# Side-chain preferences at a nanobody interface with Devosia VapC

A tyrosine, flanked by a glutamate and a proline, sits in a short loop at one edge of the site examined here on ribonuclease VapC from Devosia. The rest of the site consists mostly of helices and the loops beside them. The binder is a 117-residue nanobody (VHH). All structures are computed models, and every binding outcome is a prediction drawn from them rather than a measurement.

Target sequence: MIALDTNVLARLLVGDDEKQARAAQHLIAQHDSTDPIFVGREVIIELVWLLTARYEYPVDAVRAALDGLFMSANLAIEDEEMIKAAVYLAERTGADIADAIISAIAAQEGCAKIMTFDKDAAKRISGMELLA

Starting nanobody: QVQLQESGGGLVQPGGSLRLSCAASGFTVSDRGMRWYRQAPGEEREFVAFIYPGSDATNYADSVKGRFTISRDNGKNTLYLQMNSLKPEDTAVYFCVAQEDLIEWSWGQGTQVTVSS

Modelled complex:
């Protein structure tokens, strides 16, 4: 089983380099649900940040891009159901998608709370608490 | 089956405007990521613009930002590229592209745009 890093997924989703997008498409097409390509949850978090910060995607476009990954039988996304739930929670609450995923990971590990300096995250995500 | 038909290309003077159209059949344009690419003679295909599925969010190549606008009309099932302030370097064949899923793209036949005085 092979894995993808963030920049391969970004090329595929953004399509701003046709050669690299085509190479990514060709690689992914060589795999199916019996031999899927691994995508780590860390890669998903980095991808959300990259799309938001570098490419200035609005939140609904980031969500659509992630949904495209979730629908692919060619990818095995680490903790996919937990990540999907975190993305839906972010949509409902207006919270940052990456923060929602971080919170879900901490909850999965049994953490009582996450300390943050981010006032908005602490307001919108019940598991996050402001460190004053 | 997905089919894409481009139109609206032609000859235009520098500084002029054109609107390209891409009539789609076999799918709903709002359900897919839709793109424009272009290819100048002897060059590789170049990304121009993207409009995301289910939203009006867009992304542009740096070379066309502020001059080109991608849009769609869901009632006509048609993708558009409004091209303003055209330059000779915009001369290319322009392709409409539909993203069917993560890895499957469908390409139109292309429409020629020539910017020349």

Residues are numbered sequentially along each chain, not by an antibody numbering scheme. All mutations are in the binder. Each variant is built on, and compared with, the working design, meaning the best design up to that point. This is initially the starting nanobody, which the modelling cannot place reliably on the target.

## The three CDRs and the target's helices

Variant 1 combines R35Y in CDR1, Y52W in CDR2 and I103S in CDR3. Relative to the starting design, it is predicted to bind worse. Two side chains become bulkier aromatics and one becomes small and polar, but neither design has a dependable position on the target, so contacts cannot explain the decline. The starting sequence is kept.

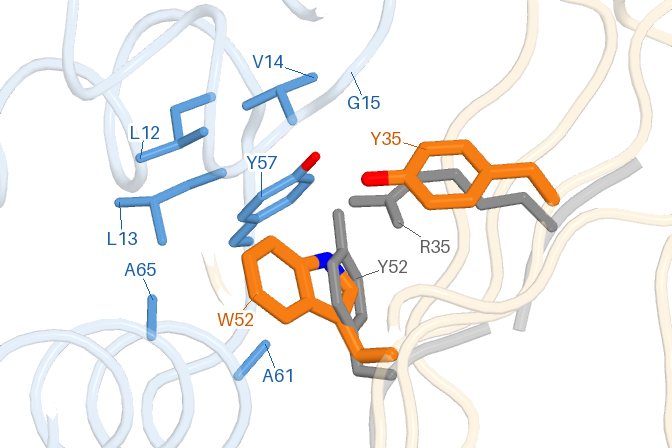
Binder mutations Y52W and R35Y near target L12 to G15 and Y57, with old side chains in gray, new ones in orange and target residues in blue, as in all close-ups. Throughout, dashed lines are the polar contacts of just the one model drawn; the text follows the consensus of the predictions, so the two can differ.

Following I103T and W105S in CDR3, the mutations of variant 2, predicted binding is greatly enhanced. A well-defined complex now appears, in which binder T103 rests against target I28 and A29, and binder S105 forms a hydrogen bond with target Q25. Smaller, hydroxyl-bearing side chains may fit this partly polar helix surface better than isoleucine and tryptophan, although their separate contributions are not resolved here. This variant becomes the working design.

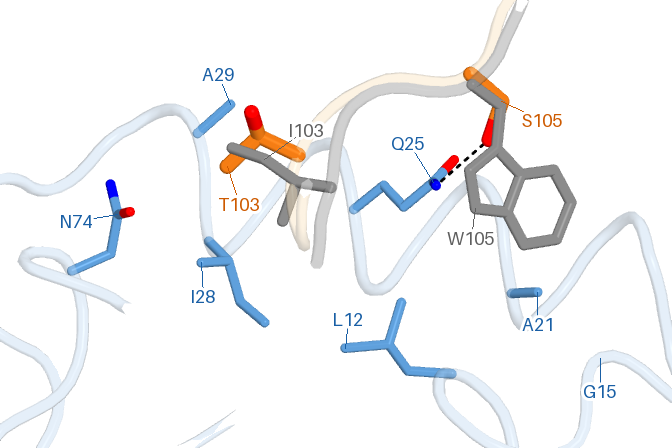
Binder mutations I103T and W105S near target Q25, I28 and A29.

Variant 3 carries only L102Q, in CDR3, and it pushes predicted binding sharply downward. Binder L102 occupies a largely hydrophobic pocket lined by target L12, I28, L69, S72 and L75, whereas the glutamine variant has no reliable placement. The likely reason is that an amide would have to shed water there while finding few hydrogen-bond partners. Leucine is retained.

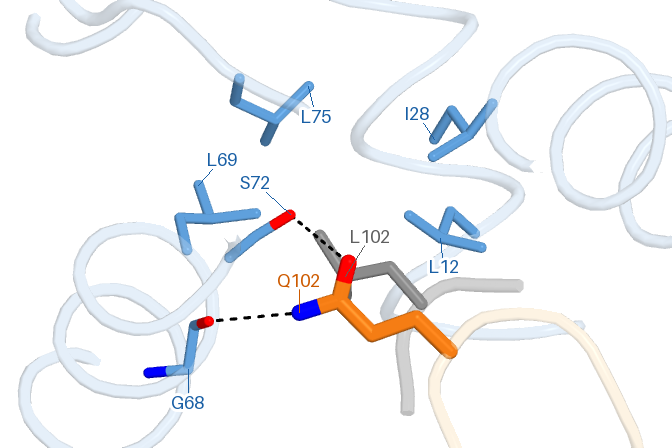
Binder mutation L102Q among target L12, I28, G68, L69, S72 and L75.

For predicted binding, the pairing of F50Y in CDR2 with T103A in CDR3, variant 4, is harmful. Binder F50 only grazes target L13, and tyrosine extends this light contact to target V14 and Y57. Alanine at binder position 103 still meets target I28 and A29, though without threonine's hydroxyl and methyl branches. The contacts show no obvious defect, and either mutation could be responsible. Neither is kept.

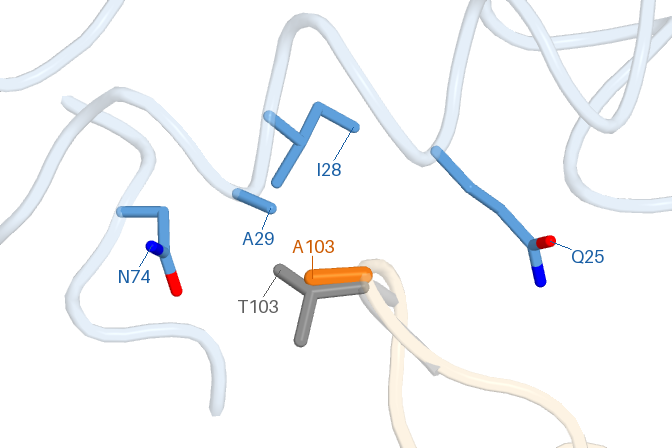
Binder mutation T103A near target Q25, I28, A29 and N74.

## CDR2 at the target's tyrosine, and the surrounding loops

With Y52F in CDR2 and D101N and S105R in CDR3, variant 5 ends up a much weaker binder in the prediction. In the working design, binder Y52 hydrogen-bonds to target Y57 and lies against both that residue and target A61. Binder D101 brushes target Q25, to which binder S105 is hydrogen-bonded. The variant removes a hydroxyl, neutralizes an acid and replaces a short side chain with a long cation, and it can no longer be positioned with confidence. The loss cannot be assigned to any single mutation, and all three are dropped.

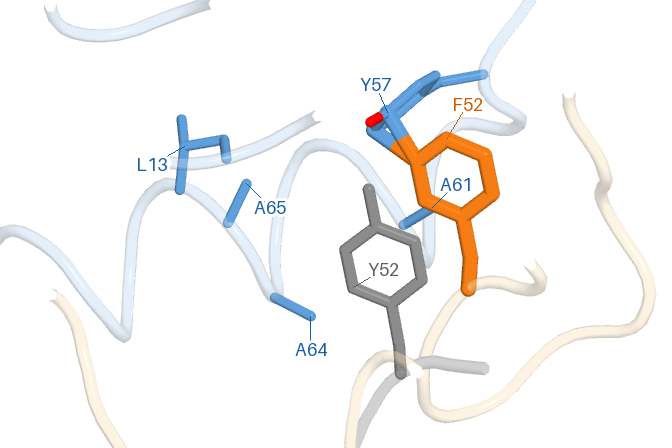
Binder mutation Y52F, from the triple variant, near target Y57, A61 and A64.

Variant 6 carries Y52F alone and is predicted to bind about as well as the working design. Phenylalanine loses the hydrogen bond to target Y57 but keeps the ring contacts with target Y57 and A61. The hydroxyl therefore appears dispensable, which suggests that the loss in variant 5 involves D101N, S105R or both. Tyrosine stays, since the exchange offers no gain.

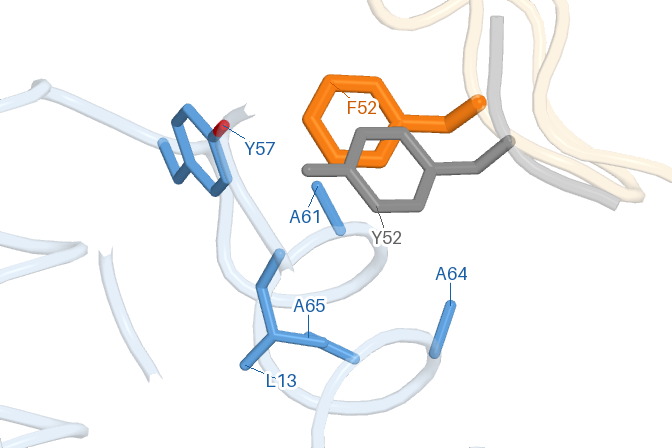
Binder mutation Y52F near target L13, Y57, A61 and A65.

When Y52F is joined by T103I in variant 7, predicted binding is severely reduced. The defined complex is lost, including the contact of binder T103 with target I28 and A29. Because Y52F is tolerated alone, the return to isoleucine is the probable cause. Both threonine and isoleucine branch at the beta carbon, so the difficulty may be isoleucine's extra bulk or its lack of a hydroxyl. The working design is unchanged.

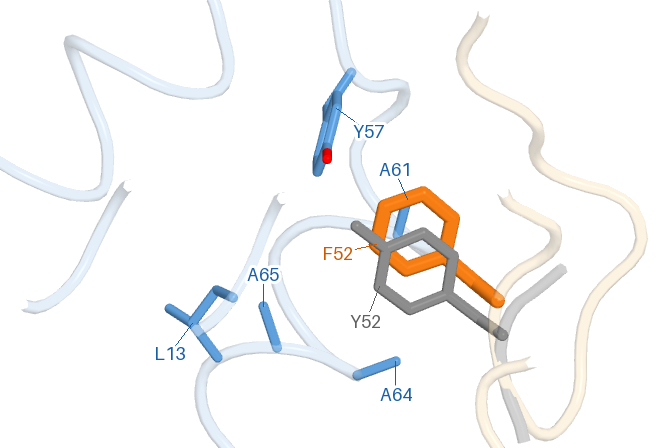
Binder mutation Y52F, from the variant with T103I, near target Y57, A61 and A65.

In variant 8, R35K in CDR1 and D101N in CDR3 drive predicted binding steeply down. Before the change, binder R35 donates a hydrogen bond to the backbone of target L13, and binder D101 makes only marginal contact with target Q25. Afterward, no dependable binding geometry remains. Lysine preserves the charge but lacks arginine's broad, planar array of hydrogen-bond donors. However, D101N also occurs in variant 5 and could itself account for the loss. Neither mutation is carried forward.

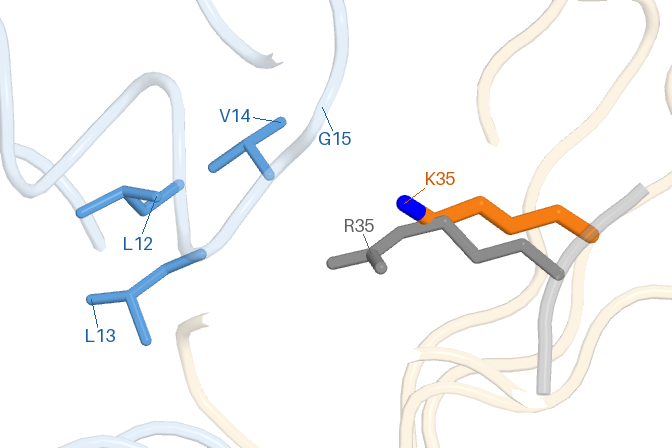
Binder mutation R35K beside target L12, L13, V14 and G15.

The combination of F50M in CDR2 and T103Y in CDR3, variant 9, is predicted to be very harmful to binding. Binder F50 had only a light contact with target L13, while binder T103 sat against target I28 and A29, and the variant has no trustworthy placement. A tyrosine ring may crowd that helix, in keeping with the result for isoleucine, but a contribution from the flexible methionine cannot be excluded. Both are discarded.

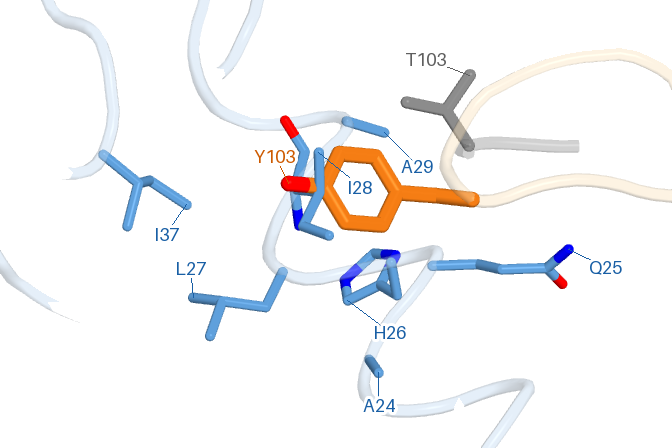
Binder mutation T103Y, laid onto the working design's pose, near target Q25, I28 and A29.

Introducing E104R into CDR3 makes variant 10 a stronger predicted binder. Both glutamate and arginine merely skim target Q25, so direct contacts do not explain the gain. The charge reversal might improve longer-range attraction to the target's acidic residues, or alter the preferred shape of CDR3. E104R enters the working design.

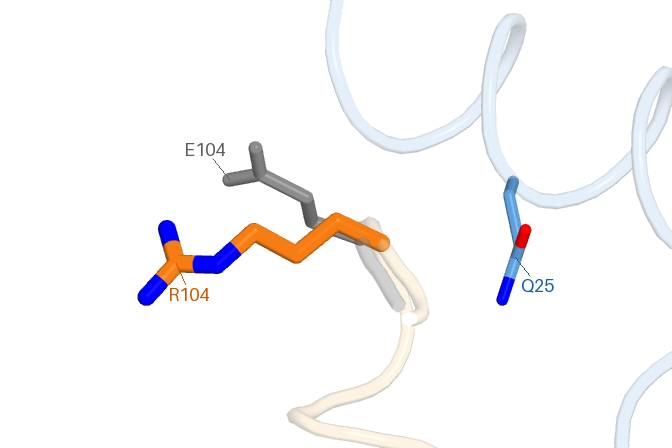
Binder mutation E104R near target Q25.

## The periphery of CDR1 and CDR2

Compared with the working design, variant 11, carrying A57F in CDR2, is expected to bind about the same. Alanine contacts only target P58, whereas phenylalanine spreads across target E56, Y57 and P58. Binder Y52 also gains a hydrogen bond to the backbone of target A65. An aromatic ring is a natural partner for proline and tyrosine, yet the added contact yields no clear benefit, and the mutation is not adopted.

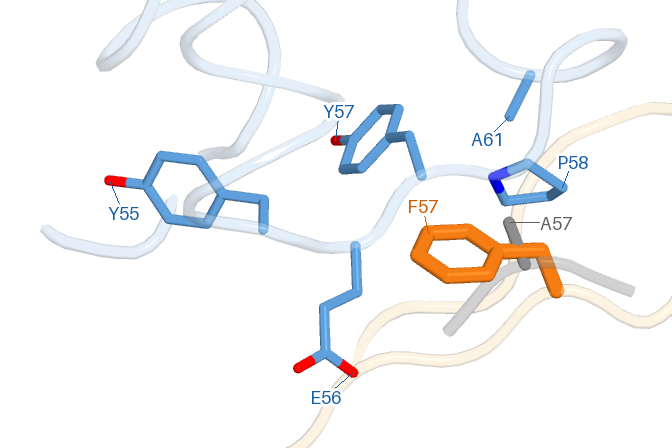
Binder mutation A57F near target E56, Y57, P58 and A61.

After R32L in CDR1, variant 12, predicted binding is essentially unaltered. Neither arginine nor leucine makes a persistent contact with the target, which probably explains why the loss of a charge matters so little. The working design retains arginine at this stage.

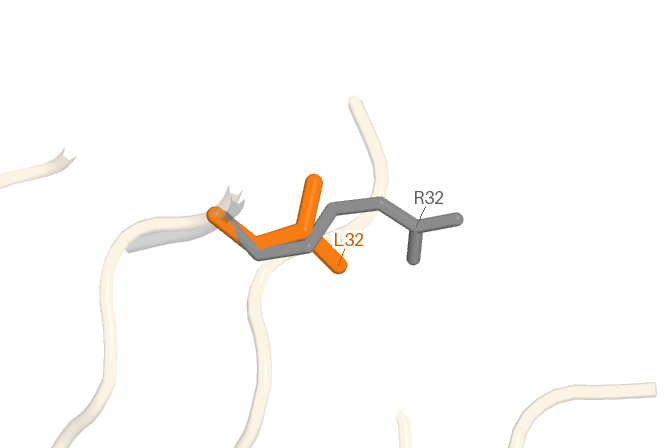
Binder mutation R32L, with no target residue close enough to be drawn.

Variant 13 pairs S55T with A57F, both in CDR2, and moves predicted binding upward. Binder S55 only brushes target A61, while threonine, with its added methyl group, settles against target D60. Binder F57 covers target E56, Y57, P58 and A61, and binder Y52 gives up its own contact with target A61. Since A57F alone makes little difference, the gain presumably comes from S55T or from the two side chains fitting together along the loop and helix. Both are carried forward.

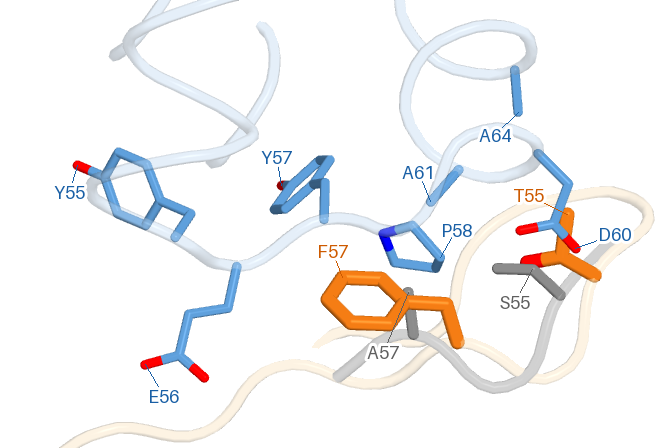
Binder mutations S55T and A57F near target Y57, P58, D60 and A61.

## The target backbone at L12 to G15 and the neighbouring surfaces

For predicted binding, F50I in CDR2, variant 14, is inconsequential. In the current working design binder F50 lies against target V14, whereas isoleucine makes only glancing contact with target L13 and V14. Binder R35 shifts a hydrogen bond from the backbone of target V14 to that of L12 and loses contact with target G15. Binder T55 trades its packing against target D60 for a hydrogen bond. These exchanges appear to balance, and phenylalanine remains.

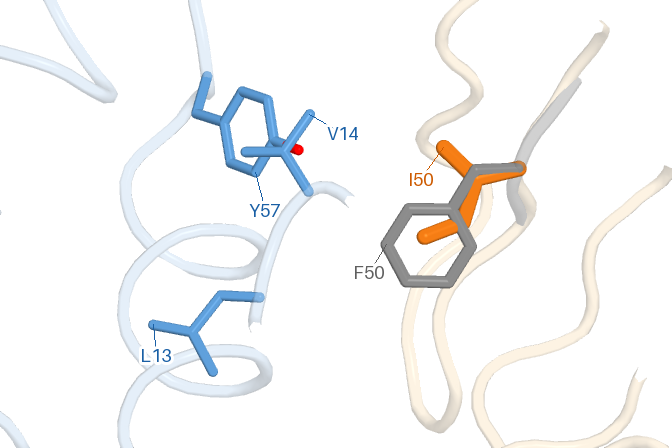
Binder mutation F50I near target L13, V14 and Y57.

Swapping in R35M in CDR1 leaves variant 15 a far weaker predicted binder. Binder R35 hydrogen-bonds to the backbone of target L13 and V14 and lies against target G15, where a helix ends and its carbonyl groups are available to a donor. Methionine is long but has neither the charge nor the donors, and the complex is no longer well defined. This single mutation supports a specific need for arginine, consistent with the tyrosine and lysine variants. R35 is retained.

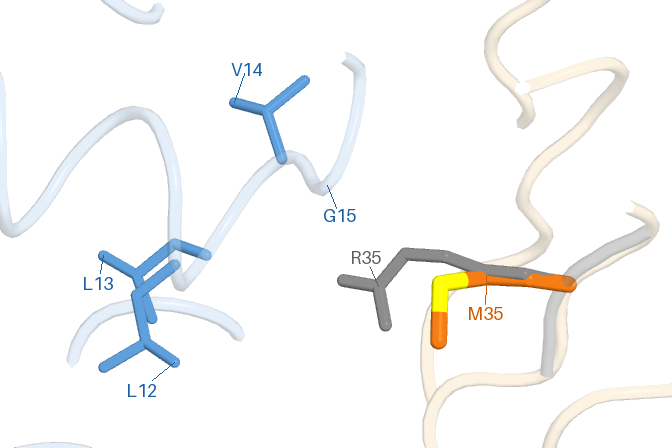
Binder mutation R35M, laid onto the working design's pose, beside target L12 to G15.

Variant 16 combines R32L in CDR1, F50H in CDR2 and L102I in CDR3, and it is predicted to bind better than the working design. Histidine replaces phenylalanine's nonpolar contact with target V14 by a hydrogen bond to that residue's backbone. Binder I102 fills the same pocket as leucine, formed by target L12, I28, G68, L69, S72 and L75, and binder L32 remains out of steady contact. Binder R35 and T55 rearrange as in variant 14, where that shift brings no net gain.

Because R32L is neutral in variant 12, the histidine bond and the fit of isoleucine are the more plausible sources of the improvement, but neither is tested alone. All three mutations join the working design.

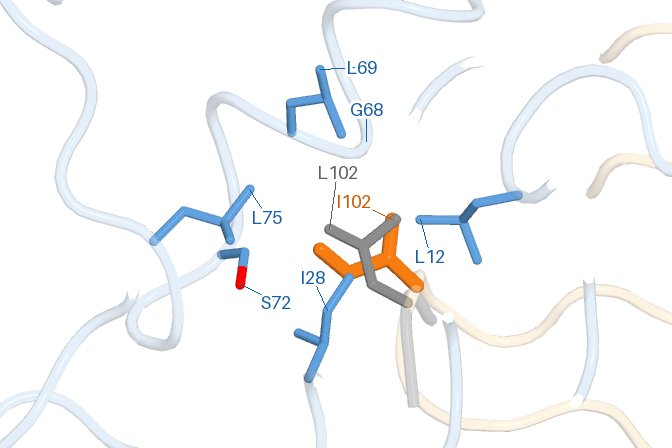
Binder mutation L102I among target L12, I28, G68, L69, S72 and L75.

With H50L and P53S in CDR2, variant 17 shows reduced predicted binding. Leucine cannot form histidine's hydrogen bond to the target V14 backbone and only skims target V14 and Y57. Proline and serine both lightly touch target A64. Binder Y52 loses its hydrogen bond to target Y57 while gaining contact with target A64 and A65, and binder T55 loses its bond to target D60. Binder R35 moves a backbone bond from target L12 back to V14. The decline could reflect the missing histidine, a looser CDR2 without its proline, or both. Neither mutation is kept.

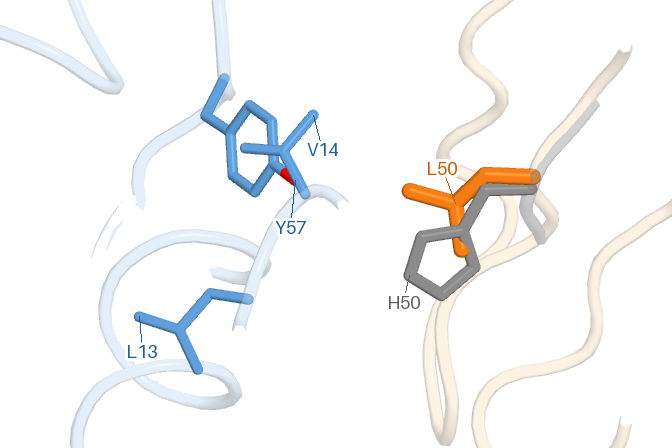
Binder mutation H50L near target L13, V14 and Y57.

Variant 18 carries M34L in CDR1, which moves predicted binding in neither direction. Neither side chain has a lasting contact with the target, and this position usually faces the nanobody's core. Binder Y52 gains a hydrogen bond to the backbone of target L13 and a contact with target A65, without evident benefit. Methionine is retained.

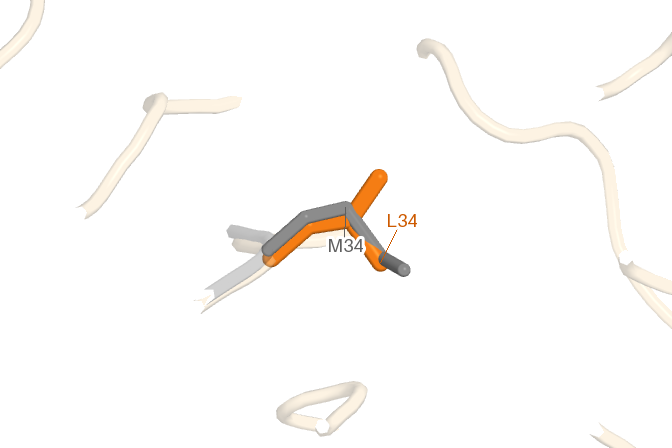
Binder mutation M34L, with no target residue close enough to be drawn.

## The interface as a whole

The best design overall is variant 16, which carries R32L, F50H, S55T, A57F, L102I, I103T, E104R and W105S. It is predicted to bind far better than the starting nanobody, and its interface is modelled with confidence.

Final nanobody: QVQLQESGGGLVQPGGSLRLSCAASGFTVSDLGMRWYRQAPGEEREFVAHIYPGTDFTNYADSVKGRFTISRDNGKNTLYLQMNSLKPEDTAVYFCVAQEDITRSSWGQGTQVTVSS

Unmutated framework residues also take part. Binder Y37 hydrogen-bonds to the backbone of target G15, and binder F47 rests on target G15 and D16. Binder Y37, R45 and W107 surround target E18, with R45 forming a salt bridge to it while also lying near the like charge of target R22.

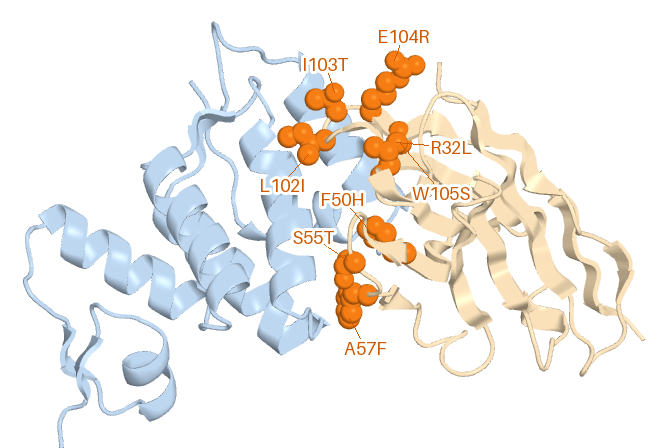
The final complex, with the target in pale blue, the binder in pale orange and side chains that differ from the start as orange spheres.

The predictions most clearly favor two features, an aliphatic side chain at binder position 102 to fill the pocket around target L12, I28, L69 and L75, and arginine at binder position 35 to engage the target backbone near L13. Along the helix bearing target Q25, I28 and A29, they favor threonine at binder position 103 and serine at 105, with arginine preferred to glutamate at 104. In CDR2, the best model uses histidine at 50 to reach the target V14 backbone, an aromatic ring at 52 against target Y57, and T55 together with F57 over target Y57 to A61.

The predictions weigh against glutamine in the hydrophobic pocket, replacement of binder R35 and, probably, side chains bulkier than threonine at binder position 103. Binder D101 and P53 are prudent to keep, although their mutations appear only in combinations. Binder positions 32 and 34 accept leucine with little predicted effect.